A binder for this site on a DUF7344 domain-containing protein from Halomarina has to cover aromatic and aliphatic side chains set among many carboxylates and a pair of arginines. Covering the nonpolar groups also takes water from their charged neighbours. Every structure and binding effect described here is computed, not measured.

The target sequence is: MSSQIAASSVFAESSTPSSELVGRVLSDARRRALLRVLDGRTHVLELDRVAELVVAEELDGDWSRFDEERFDCVLVSLYREHLPLLDEAGFVDLDRTENGVFVHPDADLLDRVL

The first baseline is a 78-residue minibinder with two helices joined by a loop: HRRSREELARALEAEFEKRYKRFKKFTGKGLEELRRAGWPPEDLAELESLLRKSFLRRFLRFVERAVREFEREERRRR

Computed backbone of the complex, before any changes:
């Protein structure tokens, strides 16, 4: 009756995700932007800061296209889909606390993929 | 001048109310859609908190920019 979800976390060998999982991560433009944002970072980032960086990356200097609803959609997509997948693949470690959601990039793995 | 500063404060309060109303409407609809899709209440509460915190931080940065512009224009006036 126990969930299979815990096995994914334990399975994370930390340094080498499967090629299929890496392919899933790389198949989405937002996840690629997210990886570029996280590349080279070793410090913890709060989720809303990650969302800001992803929006900045996606706008690529064209701030005339910024709007608050786009930002909110990005934050929601990171929370529900993209960061959980990166966590499963070992690119980040997600820490859910009463003070917020925090993202710990794995700089070594990001460097190997990027 | 205090009158000019008071006008800025009123404008910022009005802008907050406009943006917050739009924010609540948009995110409220989105959160309700997730609730209907079966998301756990604790995840929805966490997501709402994250969205609200981010909105407030962005509005504060807008305020800081508005104040800097106001101060720059004051230097050009007597």
């Amino acid at each position: 009756m126990s969930s299979q979800i815990a096995a994914s976390s334990v399975f994370a060998e930390s340094s080498t995700p499967s090629s299929e999982l890496v392919g899933r991560v790389l198949s989405d433009a937002r996840r690629r932007a997210l990886l570029r944002v996280l590349d080279g970072r070793t410090h913890v980032l709060e989720l809303d800061r990650v969302a800001e960086l992803v929006v900045a990356e996606e706008l690529d200097g064209d701030w005339s296209r910024f709007d608050e609803e786009r930002f909110d959609c990005v934050l929601v997509s990171l929370y529900r889909e993209h960061l959980p997948l990166l966590d499963e693949a070992g690119f980040v470690d997600l820490d859910r606390t009463e003070n917020g959601v925090f993202v710990h990039p794995d700089a070594d793995l990001l460097d190997r993929v990027l | 001048h205090r009158r000019s500063r008071e006008e800025l404060a009123r404008a910022l309060e009005a802008e907050f109310e406009k943006r917050y109303k739009r924010f609540k409407k948009f995110t409220g609809k989105g959160l309700e859609e997730l609730r209907r899709a079966g998301w756990p209440p604790e995840d929805l509460a966490e997501l709402e908190s994250l969205l609200r915190k981010s909105f407030l931080r962005r509005f504060l940065r807008f305020v800081e920019r508005a104040v800097r512009e106001f101060e720059r224009e004051e230097r050009r006036r007597r």

The first mutant, bearing phenylalanine 23 to arginine and glutamate 46 to arginine, is predicted to form a looser complex than the baseline. Position 23 loses most of its packing against target Asp72. Binder Arg46 still hydrogen-bonds to target Tyr79, but replaces a salt bridge to target Arg96 with a probably unfavorable meeting of like charges.

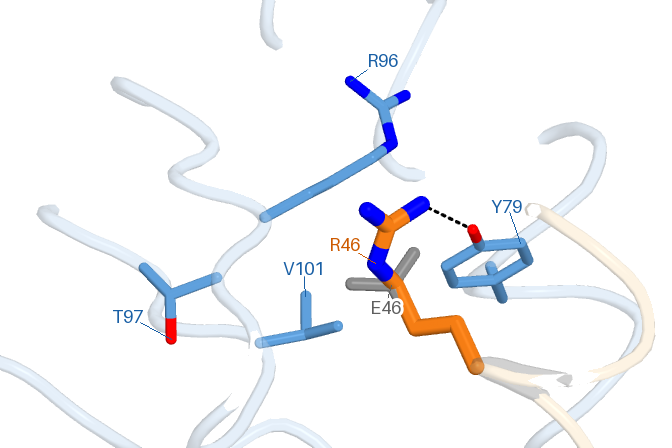
Glutamate 46 to arginine, with the old side chain gray, the new one orange, and target residues including Tyr79 and Arg96 blue. Each close-up shows one of several predicted models, with close polar atoms joined by dashes; some don't hold up in repeat predictions, and the text doesn't count them.

Should glycine 30 to threonine and leucine 50 to glutamate be adopted, the target is expected to be held more tightly. On the first helix, Thr30 reaches target Val76, where glycine has no stable contact. On the second, Glu50 gives up packing against target Tyr79 but hydrogen-bonds to the target's Val101 backbone. The gains apparently outweigh its closeness to target Asp48, and both mutations enter the baseline.

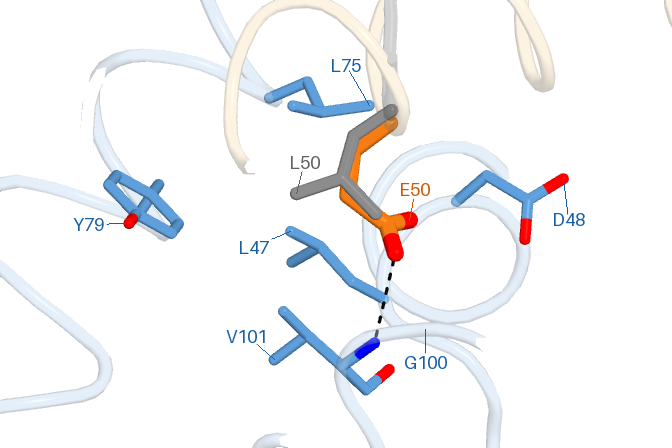
Leucine 50 to glutamate, with target Leu47, Asp48, Tyr79 and Val101.

For phenylalanine 26 to tryptophan, aspartate 43 to tryptophan and arginine 57 to histidine, the model expects binding to fall. Trp26 keeps its packing and adds a hydrogen bond to target Glu69. However, position 43 loses its salt bridge to target Arg96, and position 57 those to target Glu46 and Asp48, plausibly the greater cost.

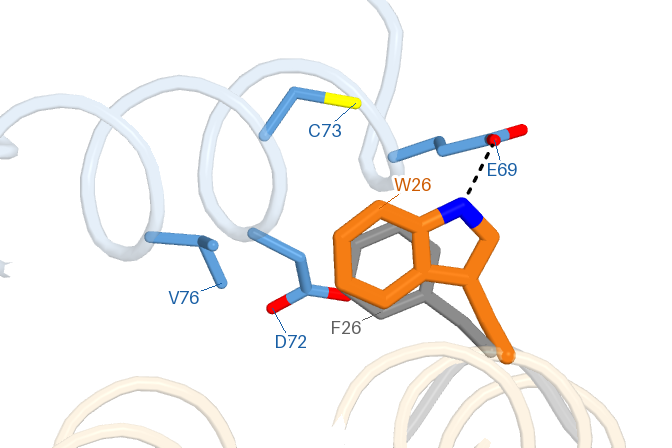
Phenylalanine 26 to tryptophan, with target Glu69, Asp72, Cys73 and Val76.

With aspartate 43 to glycine, glutamate 50 to arginine and lysine 53 to histidine, the modelled complex is far looser. The original side chains pair with the target's Arg96, Val101 backbone and Glu46, respectively. This mutant cannot be placed reliably on the target, so its new contacts are unknown.

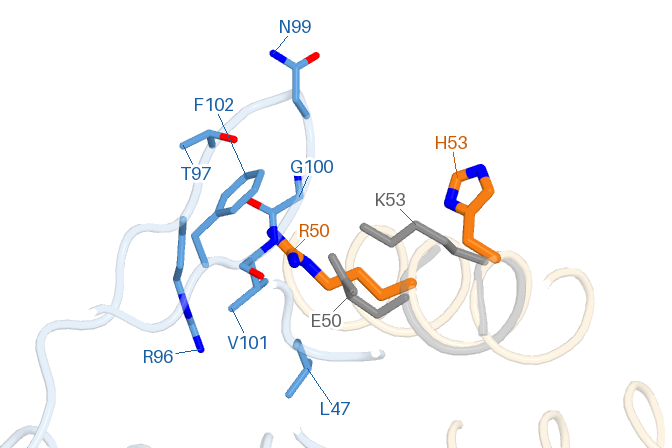
Glutamate 50 to arginine and lysine 53 to histidine, laid onto the baseline's pose, with target Leu47, Asn99 and Val101.

Should the binder take alanine 37 to glutamate, glutamate 42 to arginine and glutamate 46 to isoleucine, its predicted grip tightens. Glu37 gains a salt bridge to target Arg80, while Arg42 only grazes the target. Ile46 trades glutamate's polar bonds for nonpolar contact with target Tyr79, Arg96 and Thr97, and binder Asp43 loses its bridge to that arginine. The new ion pair and the packing may both help; all three mutations are carried forward.

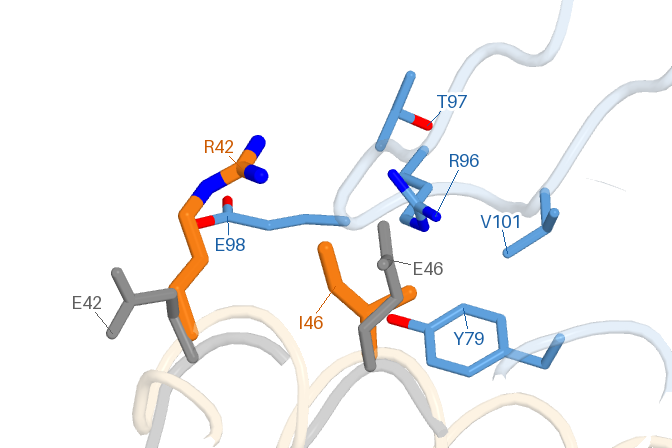
Glutamate 46 to isoleucine and glutamate 42 to arginine, with target Tyr79, Arg96, Thr97 and Glu98.

For arginine 19 to proline, isoleucine 46 to valine and arginine 61 to glutamine, computed binding falls sharply. The arginines' salt bridges to target Glu68 and Glu52 vanish, and the shorter Val46 reaches only target Tyr79. Proline may also distort the first helix.

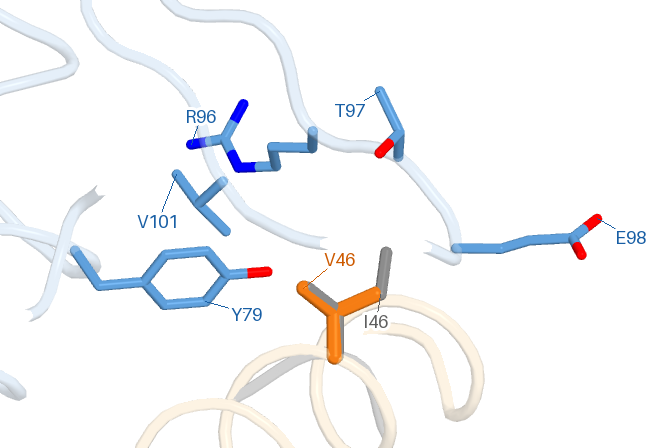
Isoleucine 46 to valine, with target Tyr79, Arg96 and Thr97.

The mutant bearing arginine 19 to tyrosine and aspartate 43 to glutamate is predicted to form a looser complex. The longer Glu43 bridges to target Arg96 and adds a hydrogen bond to target Tyr79. Tyr19, though, merely brushes target Glu68, and the salt bridge lost there may outweigh those gains.

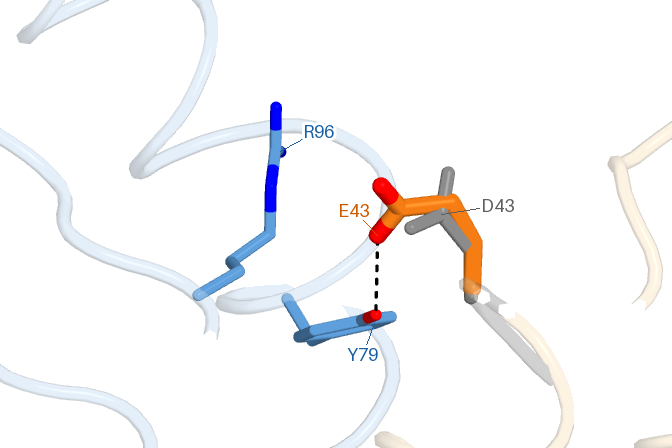
Aspartate 43 to glutamate, with target Tyr79 and Arg96.

Should arginine 19 to phenylalanine and arginine 61 to tryptophan be adopted, a weaker hold is expected. The salt bridges to target Glu68 and Glu52 go, and neither ring finds appreciable packing in return. Binder Arg57 also loses target Glu46. These acidic patches seem to offer aromatic groups little.

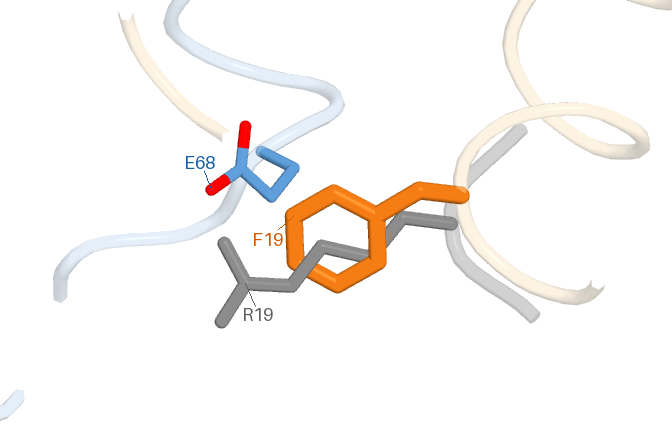
Arginine 19 to phenylalanine, with target Glu68.

For arginine 42 to asparagine and glutamate 50 to arginine, the model expects binding to drop steeply. Position 42 has little contact to lose. Arg50 bridges to target Glu46 and Asp48, but forfeits the hydrogen bond to the target's Val101 backbone, while binder Arg57 loses its own bridge to target Glu46. The added cation may simply compete for a partner already engaged.

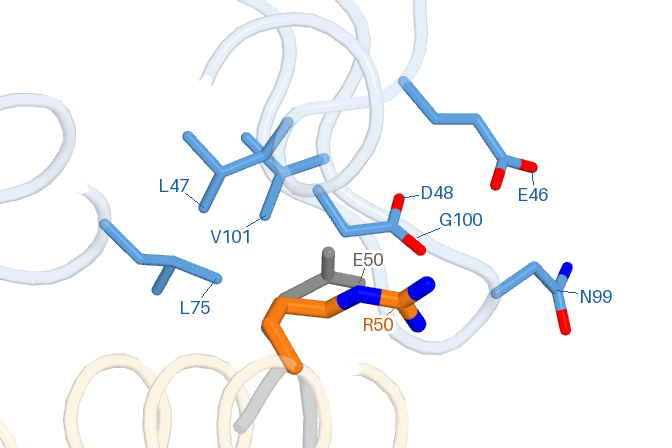
Glutamate 50 to arginine, with target Glu46, Asp48 and Val101.

With glutamate 33 to lysine, glutamate 37 to leucine and glutamate 50 to valine, the computed complex is looser than the baseline's. Position 33 makes no lasting contact either way, and Leu37 gives up the salt bridge to target Arg80. Val50 settles against target Leu47, Leu75 and Val101, but its side chain cannot make the backbone hydrogen bond.

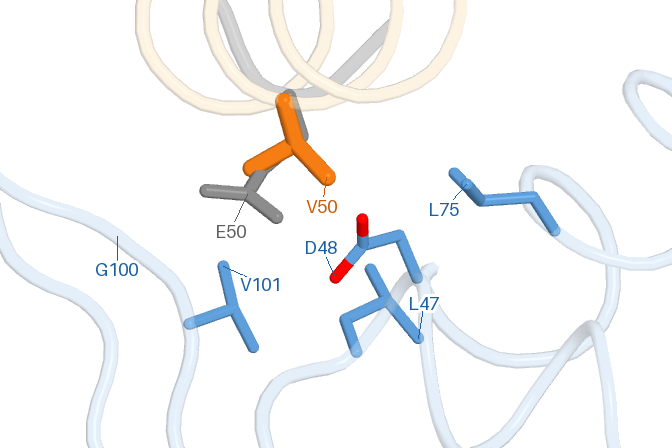
Glutamate 50 to valine, with target Leu47, Leu75 and Val101.

Should the binder carry phenylalanine 26 to isoleucine, glutamate 33 to methionine and leucine 34 to methionine, the target is predicted to be held more weakly. Phe26 spans target Glu69, Asp72, Cys73 and Val76, whereas isoleucine reaches only the first. Met33 stays clear and Met34 still rests against target Arg80, so the missing ring is the likeliest cause, though binder Arg19 also loses its salt bridge.

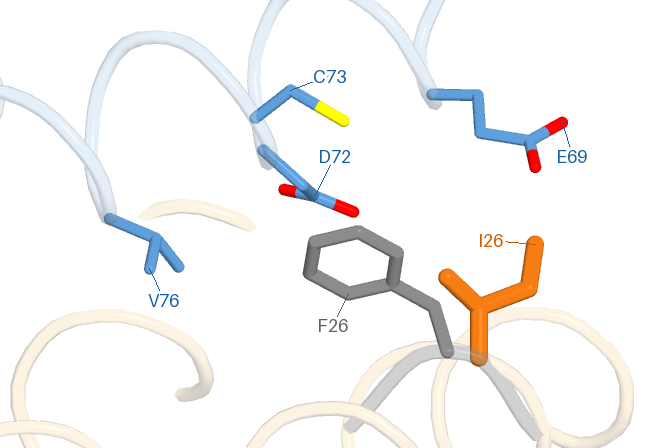
Phenylalanine 26 to isoleucine, with target Glu69, Asp72, Cys73 and Val76.

For leucine 34 to glutamate, aspartate 43 to glutamate and isoleucine 46 to leucine, predicted binding falls a long way. Glu34 adds a salt bridge to target Arg80, and Glu43 preserves the backbone hydrogen bond with target Tyr79. Yet Leu46 keeps only target Arg96, and the binder's loop residue Trp39 also leaves Tyr79. Uncovering that ring may cost more than the ion pair returns.

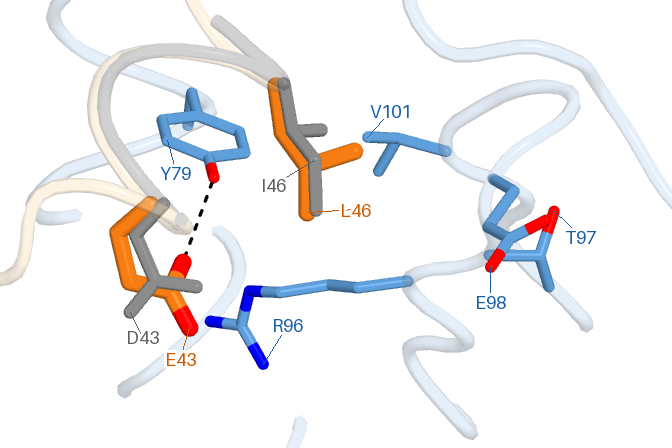
Isoleucine 46 to leucine and aspartate 43 to glutamate, with target Tyr79, Arg96 and Thr97.

The mutant bearing phenylalanine 23 to leucine, aspartate 43 to glutamate and phenylalanine 62 to tyrosine is predicted to form a tighter complex. Glu43 bridges to target Arg96, and binder Arg22 now pairs with target Asp72. Position 23 still only skims the target and position 62 stays clear, so their contacts explain little. All three join the baseline, with no single mutation shown to be responsible.

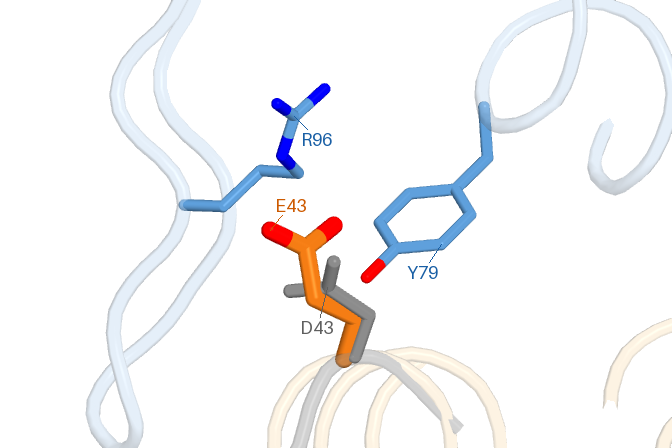
Aspartate 43 to glutamate, beside target Tyr79 and Arg96.

Should glutamate 37 to histidine, glutamate 43 to valine and leucine 51 to methionine be adopted, the modelled hold weakens. Both glutamates' salt bridges disappear, although binder Glu33 takes over at target Arg80. Met51 retains target Val76 but not Asp72 or Leu75, suggesting that leucine's branched shape fits this helix face better.

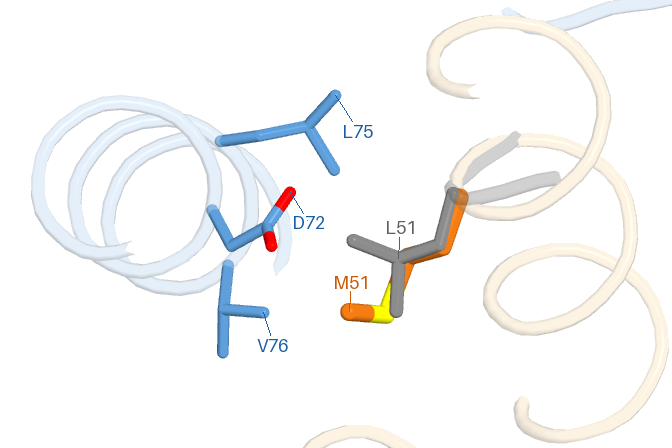
Leucine 51 to methionine, with target Asp72, Leu75 and Val76.

For the binder's leucine 47 to valine and glutamate 50 to isoleucine, the model expects a large fall in binding. Val47 no longer reaches target Val76, and Ile50 exchanges the hydrogen bond to target Val101 for contact with target Leu75. Target Tyr79 also loses its hydrogen bond with binder Glu43 and its packing with binder Ile46, hinting that the second helix sits less well.

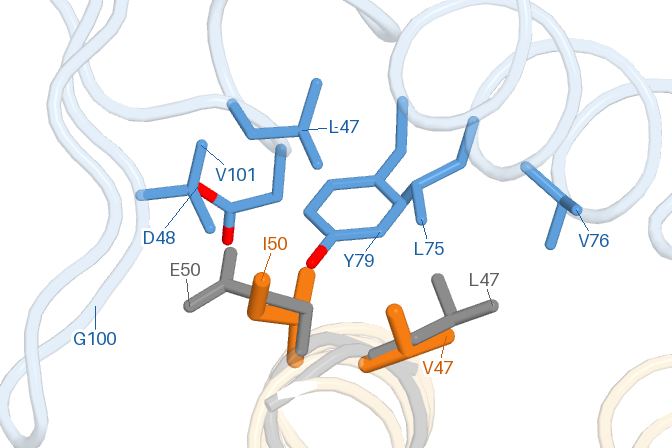
Glutamate 50 to isoleucine and leucine 47 to valine, with target Leu75, Val76, Tyr79 and Val101.

With glutamate 37 to methionine, glutamate 50 to lysine and arginine 58 to phenylalanine, the predicted complex is much looser. Met37 cedes target Arg80 to binder Glu33. Lys50 abandons target Val101 for target Glu46 and Asp48, and binder Lys53 and Arg57 both lose that glutamate, again suggesting competition. Phe58 lies against target Phe66 and Phe71 but sacrifices salt bridges to target Glu68 and Asp72.

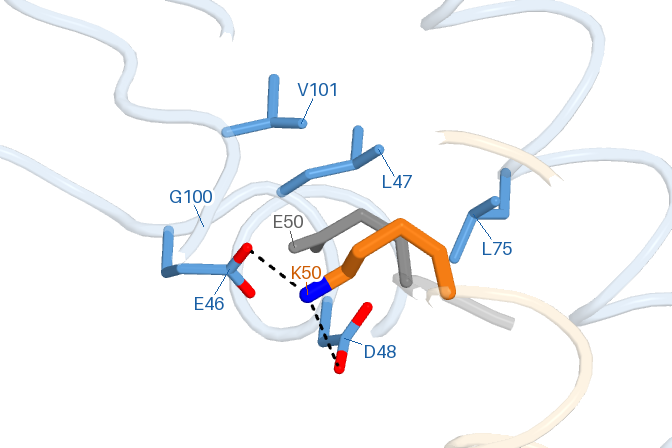
Glutamate 50 to lysine, with target Glu46, Asp48 and Val101.

Should serine 54 to histidine and arginine 58 to leucine be adopted, the target is expected to be held far more weakly. His54 makes fuller contact with target Phe71 and Leu75, and Leu58 still touches that phenylalanine. The loss of Arg58's salt bridges to target Glu68 and Asp72 probably overwhelms the added packing.

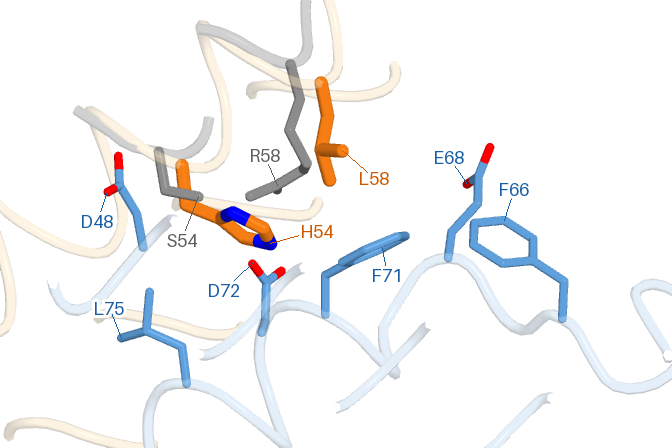
Serine 54 to histidine and arginine 58 to leucine, with target Glu68, Phe71, Asp72 and Leu75.

The best design carries Leu23, Thr30, Glu37, Arg42, Glu43, Ile46, Glu50 and Tyr62. It is predicted to bind far better than the starting design, through a confidently modelled interface.

Its sequence is: HRRSREELARALEAEFEKRYKRLKKFTGKTLEELRREGWPPRELAILESELRKSFLRRFLRYVERAVREFEREERRRR

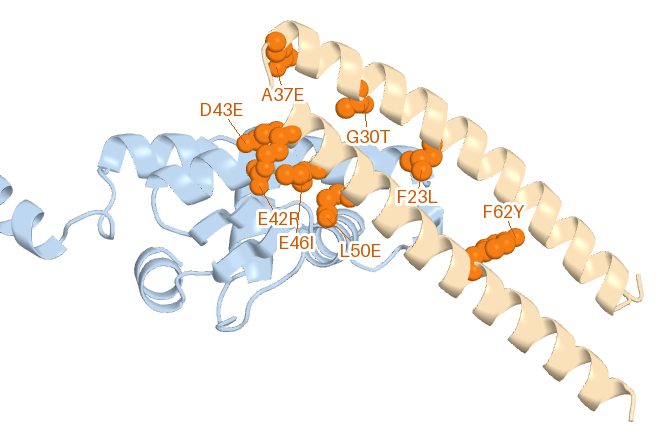
The final complex, with the target pale blue, the binder pale orange, and side chains that differ from the start as orange spheres.

The predictions favor a nonpolar centre with matched charges around it. On the binder, Phe26, Thr30, Leu47 and Leu51 cover the target helix around Val76, while Trp39, Ile46 and Leu47 enclose target Tyr79. Shape appears to matter, since mutants with valine or leucine at position 46 fare far worse, albeit alongside other mutations. At position 50 they favor glutamate, which can accept a hydrogen bond from the target's Val101 backbone; no mutant with a cation or a branched aliphatic group in its place improves on it.

Around that centre, the predictions favor glutamates at binder positions 37 and 43, facing target Arg80 and Arg96, and cations at 19, 22, 53, 57, 58 and 61 for the target's acidic patches. They argue against trading those salt bridges for hydrophobic bulk, removing the ring at position 26, uncovering target Tyr79, or adding a charge that takes a neighbour's partner.